Scientist: The target is the SSCRP protein from leotiomyceta: MKFFLALTSAILGAALAAPGQEMQKRQITEVTLFLYGAGDAGYSITVPTNGASIPIDNPLSVSRVSTVCGATCFLTGAQGSSVMVRCNQGADIGPPQPQVSAICFRN

The starting nanobody, numbered sequentially along its chain, is: QVQLVESGGGSVQAGGSLRLSCAASGNTLFHYHVGWFRQAPGKEREGVAALLSALGRTYYADSVKGRFTVSLDNAKNTVYLQMNSLKPEDTALYYCAAREPFVPSPWSSVESYKYWGQGTQVTVSA

Predicted structure:
């Protein structure tokens, strides 16, 4: 009677309720930004979600940006563009221009 | 990182329609190249359609243009392939695949896709 009650129930319950999904949400310390140029040109950068301003040293003219979920990001361009980027949305940059900094905040 | 599951396959008479679904988990498909591929018996796997939602771009094989439409439902993280005016030559096992953006390969290059579903069968009878 003792062996099947304590071992099987507790182990399965703990495994099913494991906080991995919540831990991943709380552990989003950086996000990937995708910066799209003309045609198939583009690049990605990794930005911390603590509000640090990250310089971008890529001369590609960028027309659109997207991000993964978990943060809100702001990008500043070399010709004065300023855009906010959220999960599952594209942010257009007009006119297309190189981006020079990004700042991201955890949601 | 991305897991893909196809559904919606089946049997239909020529001229009919089917809608395939590719549900994703692990990450959003919004910034991925998502492609539909098919493989008929005795043939190599070939590109059918692809989508890069972040740019609003779609790609189609010549053999399916005007008949097939690819789209993304962001809320469900699911890509669809609407297949209209089906022909017996459309009979195949259909796969959903995904790759990160900025890969310098054609949209139809099977080898460039990193994540694959298990496939769903489409059979079109005369």

Colleague: Every structure and outcome here is a computed prediction, and none is a laboratory measurement.

Scientist: The first trial is A54K/P101R, in the binder's CDR2 and CDR3. What happens?

Colleague: It is predicted to bind far worse. In the parent sequence, A54 rests against target Y36 and its backbone hydrogen-bonds to target R64, while P101 lies against target F34. The variant cannot be placed reliably. Long, positive side chains may fit poorly beside these aromatic rings and an arginine.

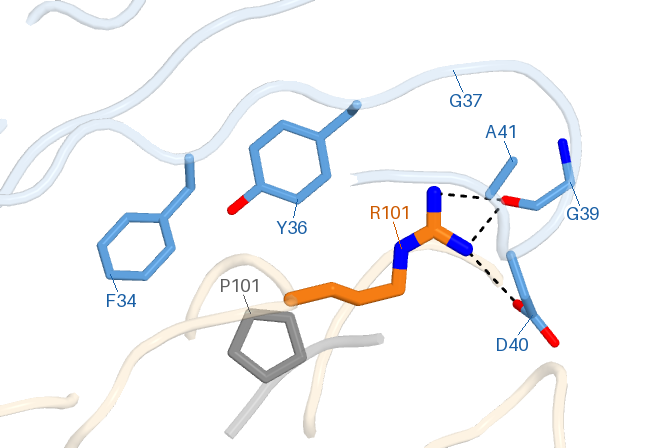
P101R near target F34 and Y36, with the old side chain gray, the new one orange and target residues blue. In every panel, a dashed line is a polar contact in that particular model; only those that persist from model to model count as bonds in the text.

Scientist: What about L55P/P101Y?

Colleague: That pair comes out far behind in the prediction. Binder L55 normally leans on target Y36 and R64, and the variant's position is uncertain. Proline could distort CDR2, or tyrosine could crowd the space beside target F34.

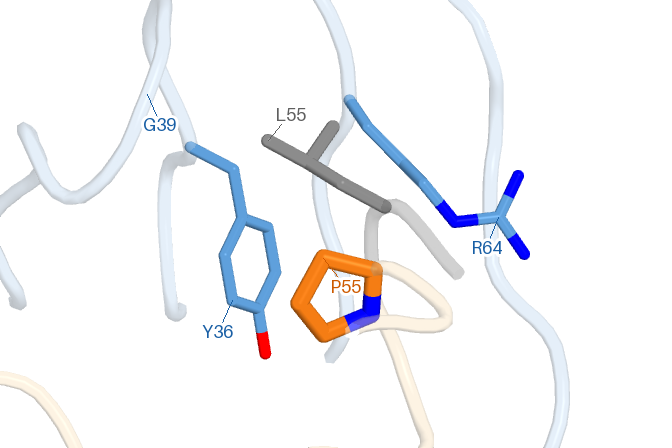
L55P with target Y36, G39 and R64.

Scientist: And L55I/P101N?

Colleague: It is predicted to weaken binding, with no dependable arrangement to inspect. Isoleucine stays hydrophobic but branches closer to the backbone, and asparagine replaces a rigid ring with a polar group. Either might disturb the fit against target Y36 and F34.

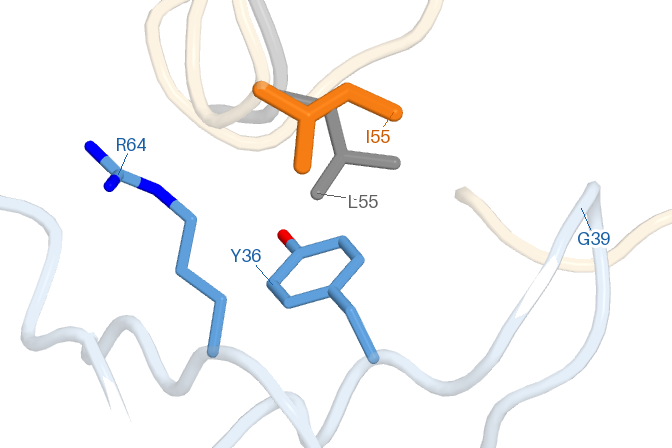
L55I laid onto the earlier design's pose, with target Y36 and R64.

Scientist: How does F30N/H31M do, in CDR1?

Colleague: The prediction has it binding much more weakly. Binder F30 ordinarily covers target S66 and the loop residues N88, Q89 and G90, while H31 touches target F34. The new contacts are unresolved, but losing the broad ring at 30 is a plausible cost.

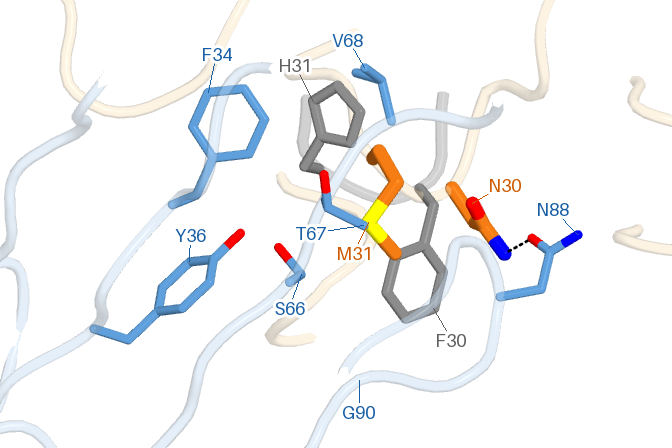
F30N/H31M with target F34, S66, N88 and G90.

Scientist: What does H33F/K114D do?

Colleague: Predicted binding is about the same, so the parent sequence stays. Neither binder position, in CDR1 and CDR3 respectively, keeps a consistent hold on the target before or after. That may be why even a charge reversal is tolerated.

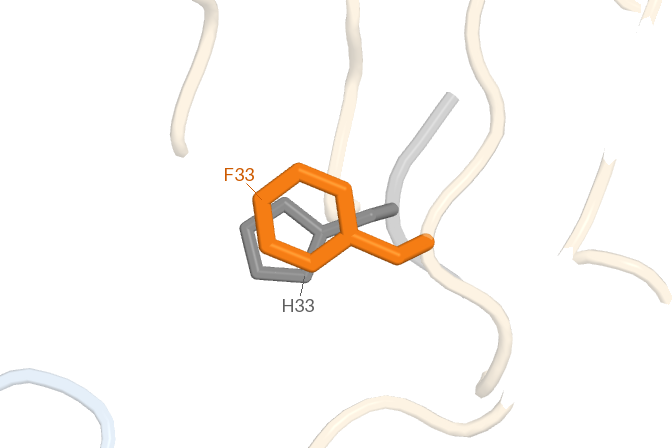
H33F, with no target residue close enough to be drawn.

Scientist: Next is F30H/P101T.

Colleague: This is predicted to destabilize the complex greatly, and no trustworthy placement emerges. Histidine offers the target's N88 loop a smaller, more polar ring, while threonine gives up proline's rigidity beside target F34. Their effects cannot be separated.

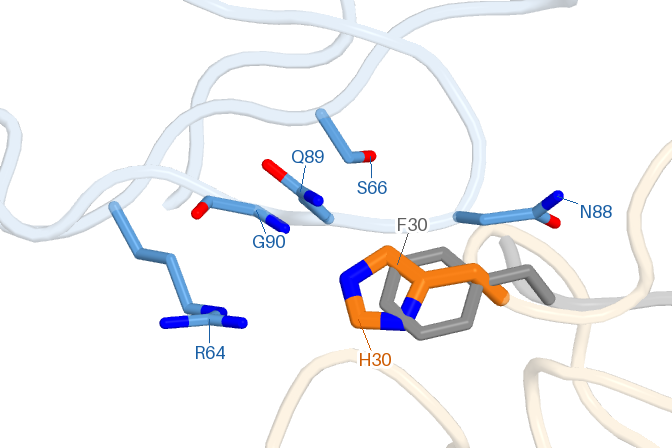
F30H with target S66, N88, Q89 and G90.

Scientist: How about R57F/Y59W, both in CDR2?

Colleague: It comes out behind in the prediction. In the parent sequence, R57 lies against target G39, hydrogen-bonds to its backbone and forms a salt bridge with target D40. Binder Y59 has no regular partner. The variant's placement is unclear, but phenylalanine can supply neither the charge nor the hydrogen bond.

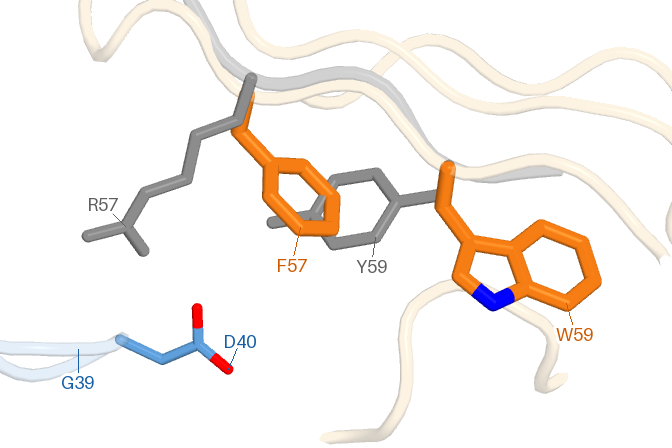
R57F/Y59W laid onto the earlier design's pose, with target G39 and D40.

Scientist: And T28N/F102Q?

Colleague: Predicted binding is far weaker. Binder T28 hydrogen-bonds to target N88, and F102, in CDR3, nestles among the target's strand residues F34, Y36, A41, G42 and Y43. The variant finds no convincing position. Glutamine seems a poor match for that largely aromatic patch, though T28N may contribute.

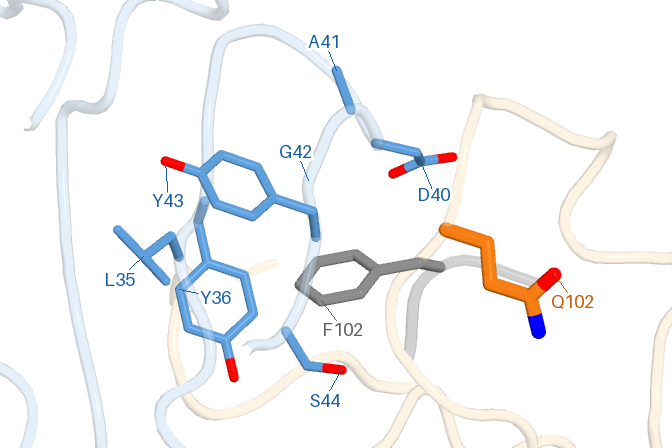
F102Q with target Y36, A41, G42 and Y43.

Scientist: What comes of H31Y/R57Y?

Colleague: The pair is predicted to bind much worse, and its contacts cannot be read reliably. Tyrosine may be too large where binder H31 meets target F34, and at 57 it cannot form the salt bridge with target D40.

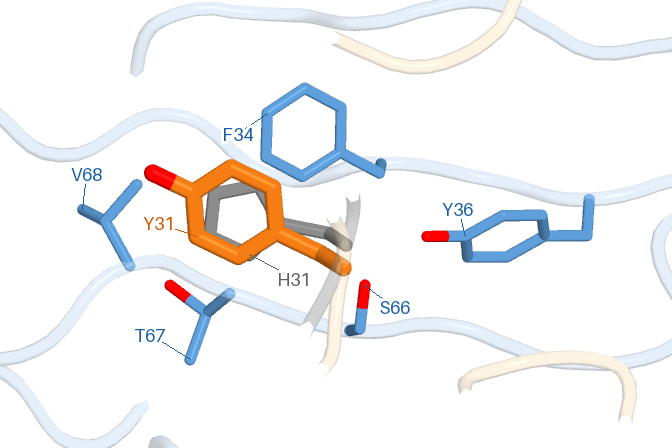
H31Y with target F34, Y36, S66 and T67.

Scientist: Now L52F/F102D, in CDR2 and CDR3?

Colleague: It is predicted to bind more weakly. Binder L52 has no lasting contact to lose, whereas aspartate at 102 would put a charge in the aromatic patch, where shedding water is probably costly. With the docking uncertain, crowding from L52F remains possible too.

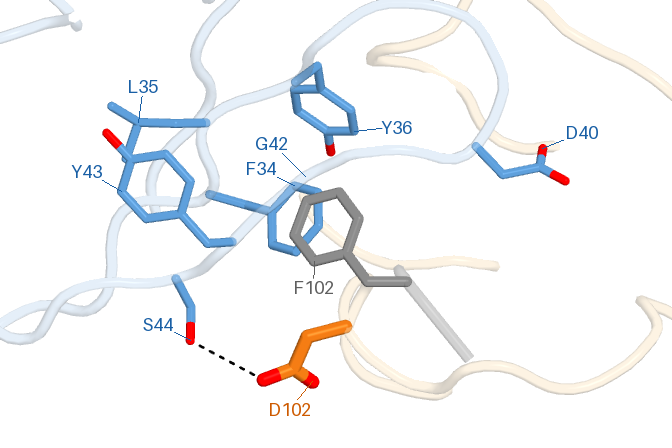
F102D with target F34, Y36, G42 and Y43.

Scientist: What about L55F/F102Y?

Colleague: It falls far behind in the prediction, without a clear binding arrangement. Tyrosine adds only a hydroxyl at 102, but that group may lack room or a partner. The larger ring at 55 could also sit differently against target Y36.

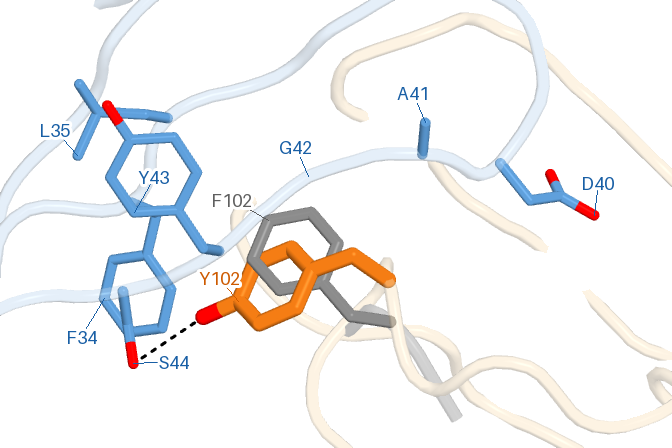
F102Y with target F34, A41, G42 and Y43.

Scientist: And F30L/F102Y?

Colleague: This too is predicted to weaken binding sharply, leaving the placement unresolved. Leucine lacks the flat face that F30 offers the target's N88 loop. Sharing F102Y with the previous trial casts suspicion on the hydroxyl, although neither trial isolates it.

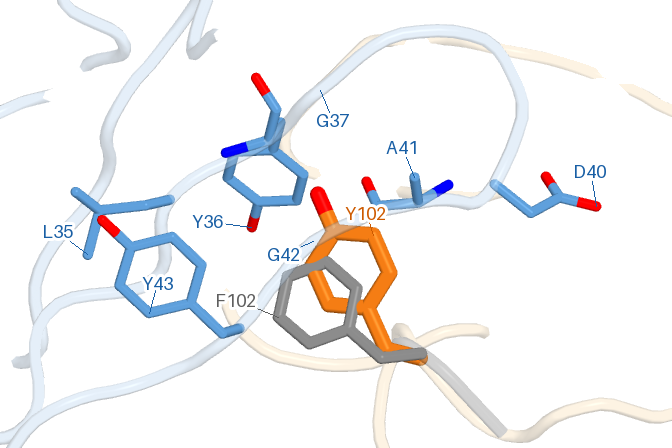
F102Y laid onto the earlier design's pose, with target Y36, A41, G42 and Y43.

Scientist: How does H31N/L52S fare?

Colleague: It is predicted to bind far more tightly and becomes the parent sequence. Like the histidine, binder N31 touches target F34, but it also hydrogen-bonds to target S66 and the backbone of T67. Its compact amide appears well suited to that polar stretch of strand. Elsewhere, binder F102 gains contact with target L35, and binder L55 loses target R64. Position 52 still has no regular partner, though serine might help indirectly, so N31 cannot take sole credit.

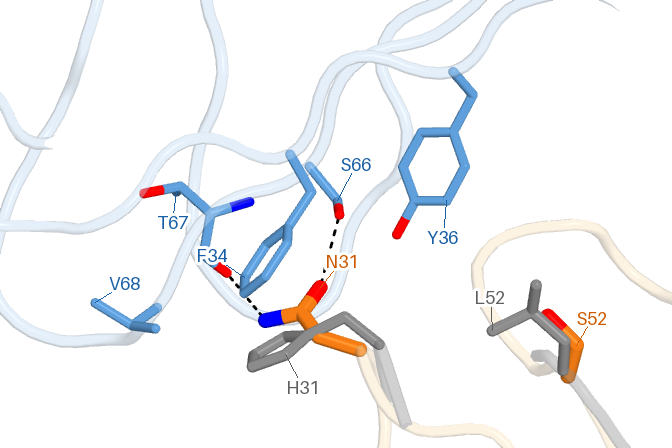
H31N/L52S with target F34, S66 and T67.

Scientist: On that new parent sequence, what does L55W/F102W do?

Colleague: The complex is predicted to be much less stable. Binder L55 had rested on target Y36, and F102 in the aromatic patch, but the variant has no reliable placement. Tryptophan may be too bulky at either site.

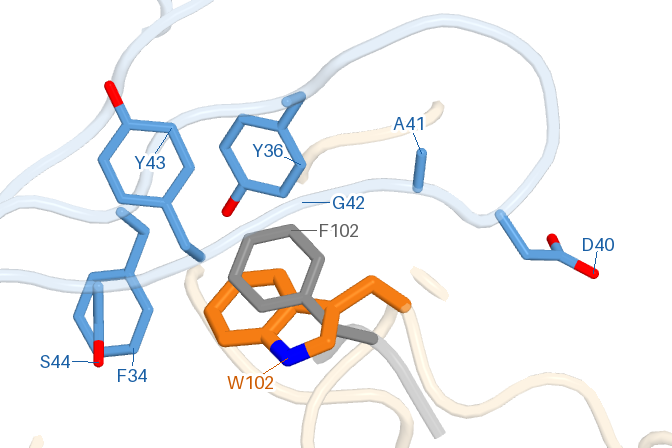
F102W with target F34, Y36, G42 and Y43.

Scientist: And N31D/L55F?

Colleague: It is predicted to bind worse, and the binder shifts. Its D31 keeps target F34 and S66, adds a hydrogen bond to Y36 and a salt bridge with R64, and loses the T67 backbone bond. Binder F55 touches target Y36 and D40, N27 reaches target V68, and R57 gains a salt bridge with target D40, as in the starting design. However, binder F30 pulls away from target S66, N88 and Q89. The new interactions apparently do not repay those losses.

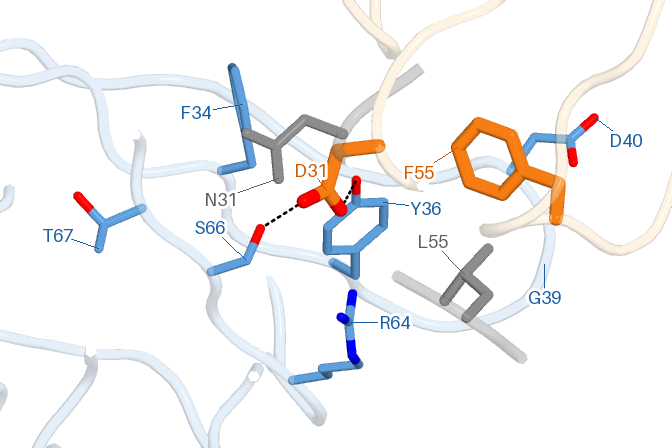
N31D/L55F with target F34, Y36, D40, R64 and S66.

Scientist: What happens with N27P/F30Y, in CDR1?

Colleague: It comes out ahead in the prediction and is carried forward. Binder Y30 stays against target S66 and N88, gives up Q89, and adds hydrogen bonds to target R64 and the backbone of G90. Here a hydroxyl has polar partners within reach, which plausibly explains the gain. Position 27 makes no consistent contact either way, though proline could stiffen the loop.

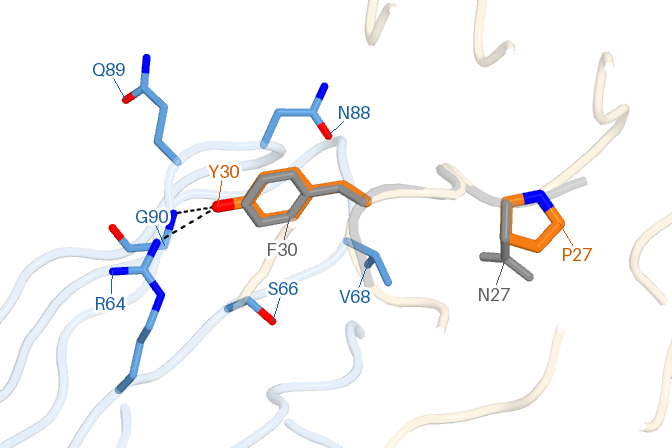
N27P/F30Y with target R64, S66, N88 and G90.

Scientist: How about F102N/V103I, in CDR3?

Colleague: Binding is predicted to be far weaker. Binder N102 retains target Y36 and G42 but loses F34, L35, A41 and Y43. Position 103 only grazes target D40 with either side chain, and binder P101 picks up target Y36. The missing ring is the likeliest cause.

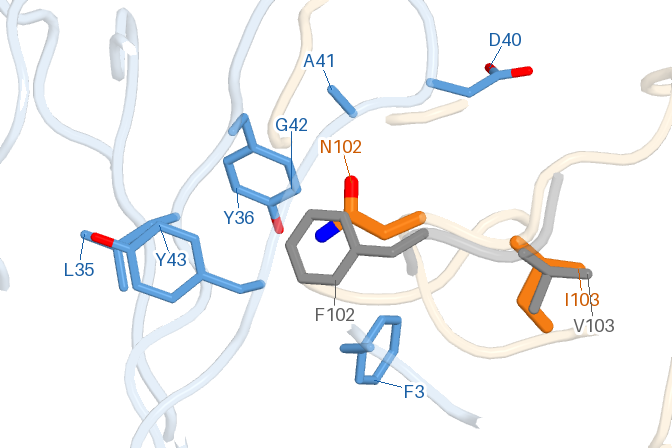
F102N/V103I with target L35, Y36, D40, G42 and Y43.

Scientist: And Y30F/F102R?

Colleague: It is predicted to bind much worse. Binder F30 lies against target N88, Q89 and G90, but loses S66 and the hydrogen bonds to R64 and G90. Binder R102 reaches only target Y36 and A41, and P101 again gains Y36. Both changed sites give up interactions, so both may contribute.

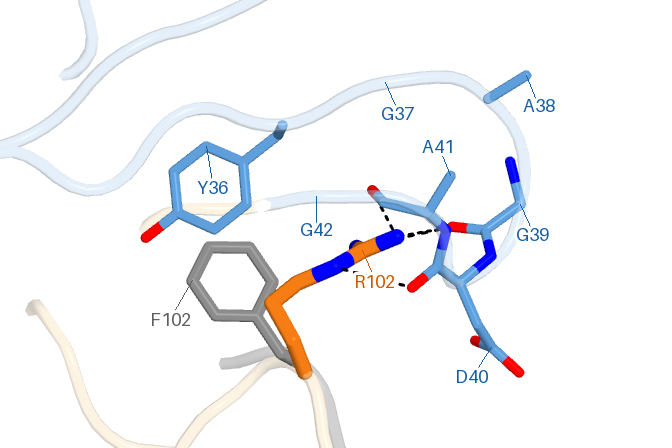
F102R with target Y36, D40, A41 and G42.

Scientist: Which design is best overall?

Colleague: The one carrying N27P/F30Y/H31N/L52S. It is predicted to bind far better than the start, with moderate confidence in its interface.

Its sequence is: QVQLVESGGGSVQAGGSLRLSCAASGPTLYNYHVGWFRQAPGKEREGVAALSSALGRTYYADSVKGRFTVSLDNAKNTVYLQMNSLKPEDTALYYCAAREPFVPSPWSSVESYKYWGQGTQVTVSA

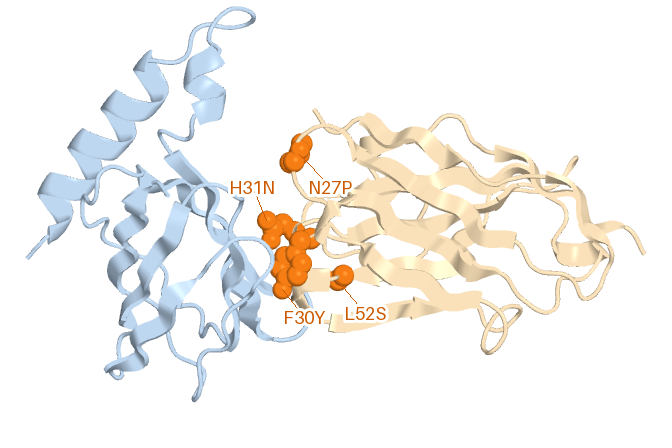
The final complex, with the target pale blue, the binder pale orange and side chains that differ from the start as orange spheres.

Scientist: So what does this target want from a binder?

Colleague: The predictions favor phenylalanine at binder 102, against target F34, L35, Y36, A41, G42 and Y43. In CDR1, they favor tyrosine at 30, combining a ring against target S66 and N88 with hydrogen bonds to R64 and the G90 backbone. At 31 they favor a small, neutral amide that touches target F34 and bonds to S66 and the T67 backbone.

Around these, the binder's compact A54 and L55 meet target Y36, the A54 backbone bonds to target R64, P101 meets target F34, and T28 and framework N74 engage target N88. Binder P27 and S52 accompany the predicted gains without steady contacts of their own.

The predictions argue against polar, charged or larger replacements at 102, dropping the six-membered ring at 30, and replacing L55 or P101. Since changes came in pairs, those warnings are inferences for any single position. Extra salt bridges also look like a poor trade when binder position 30 loses its seat on the target.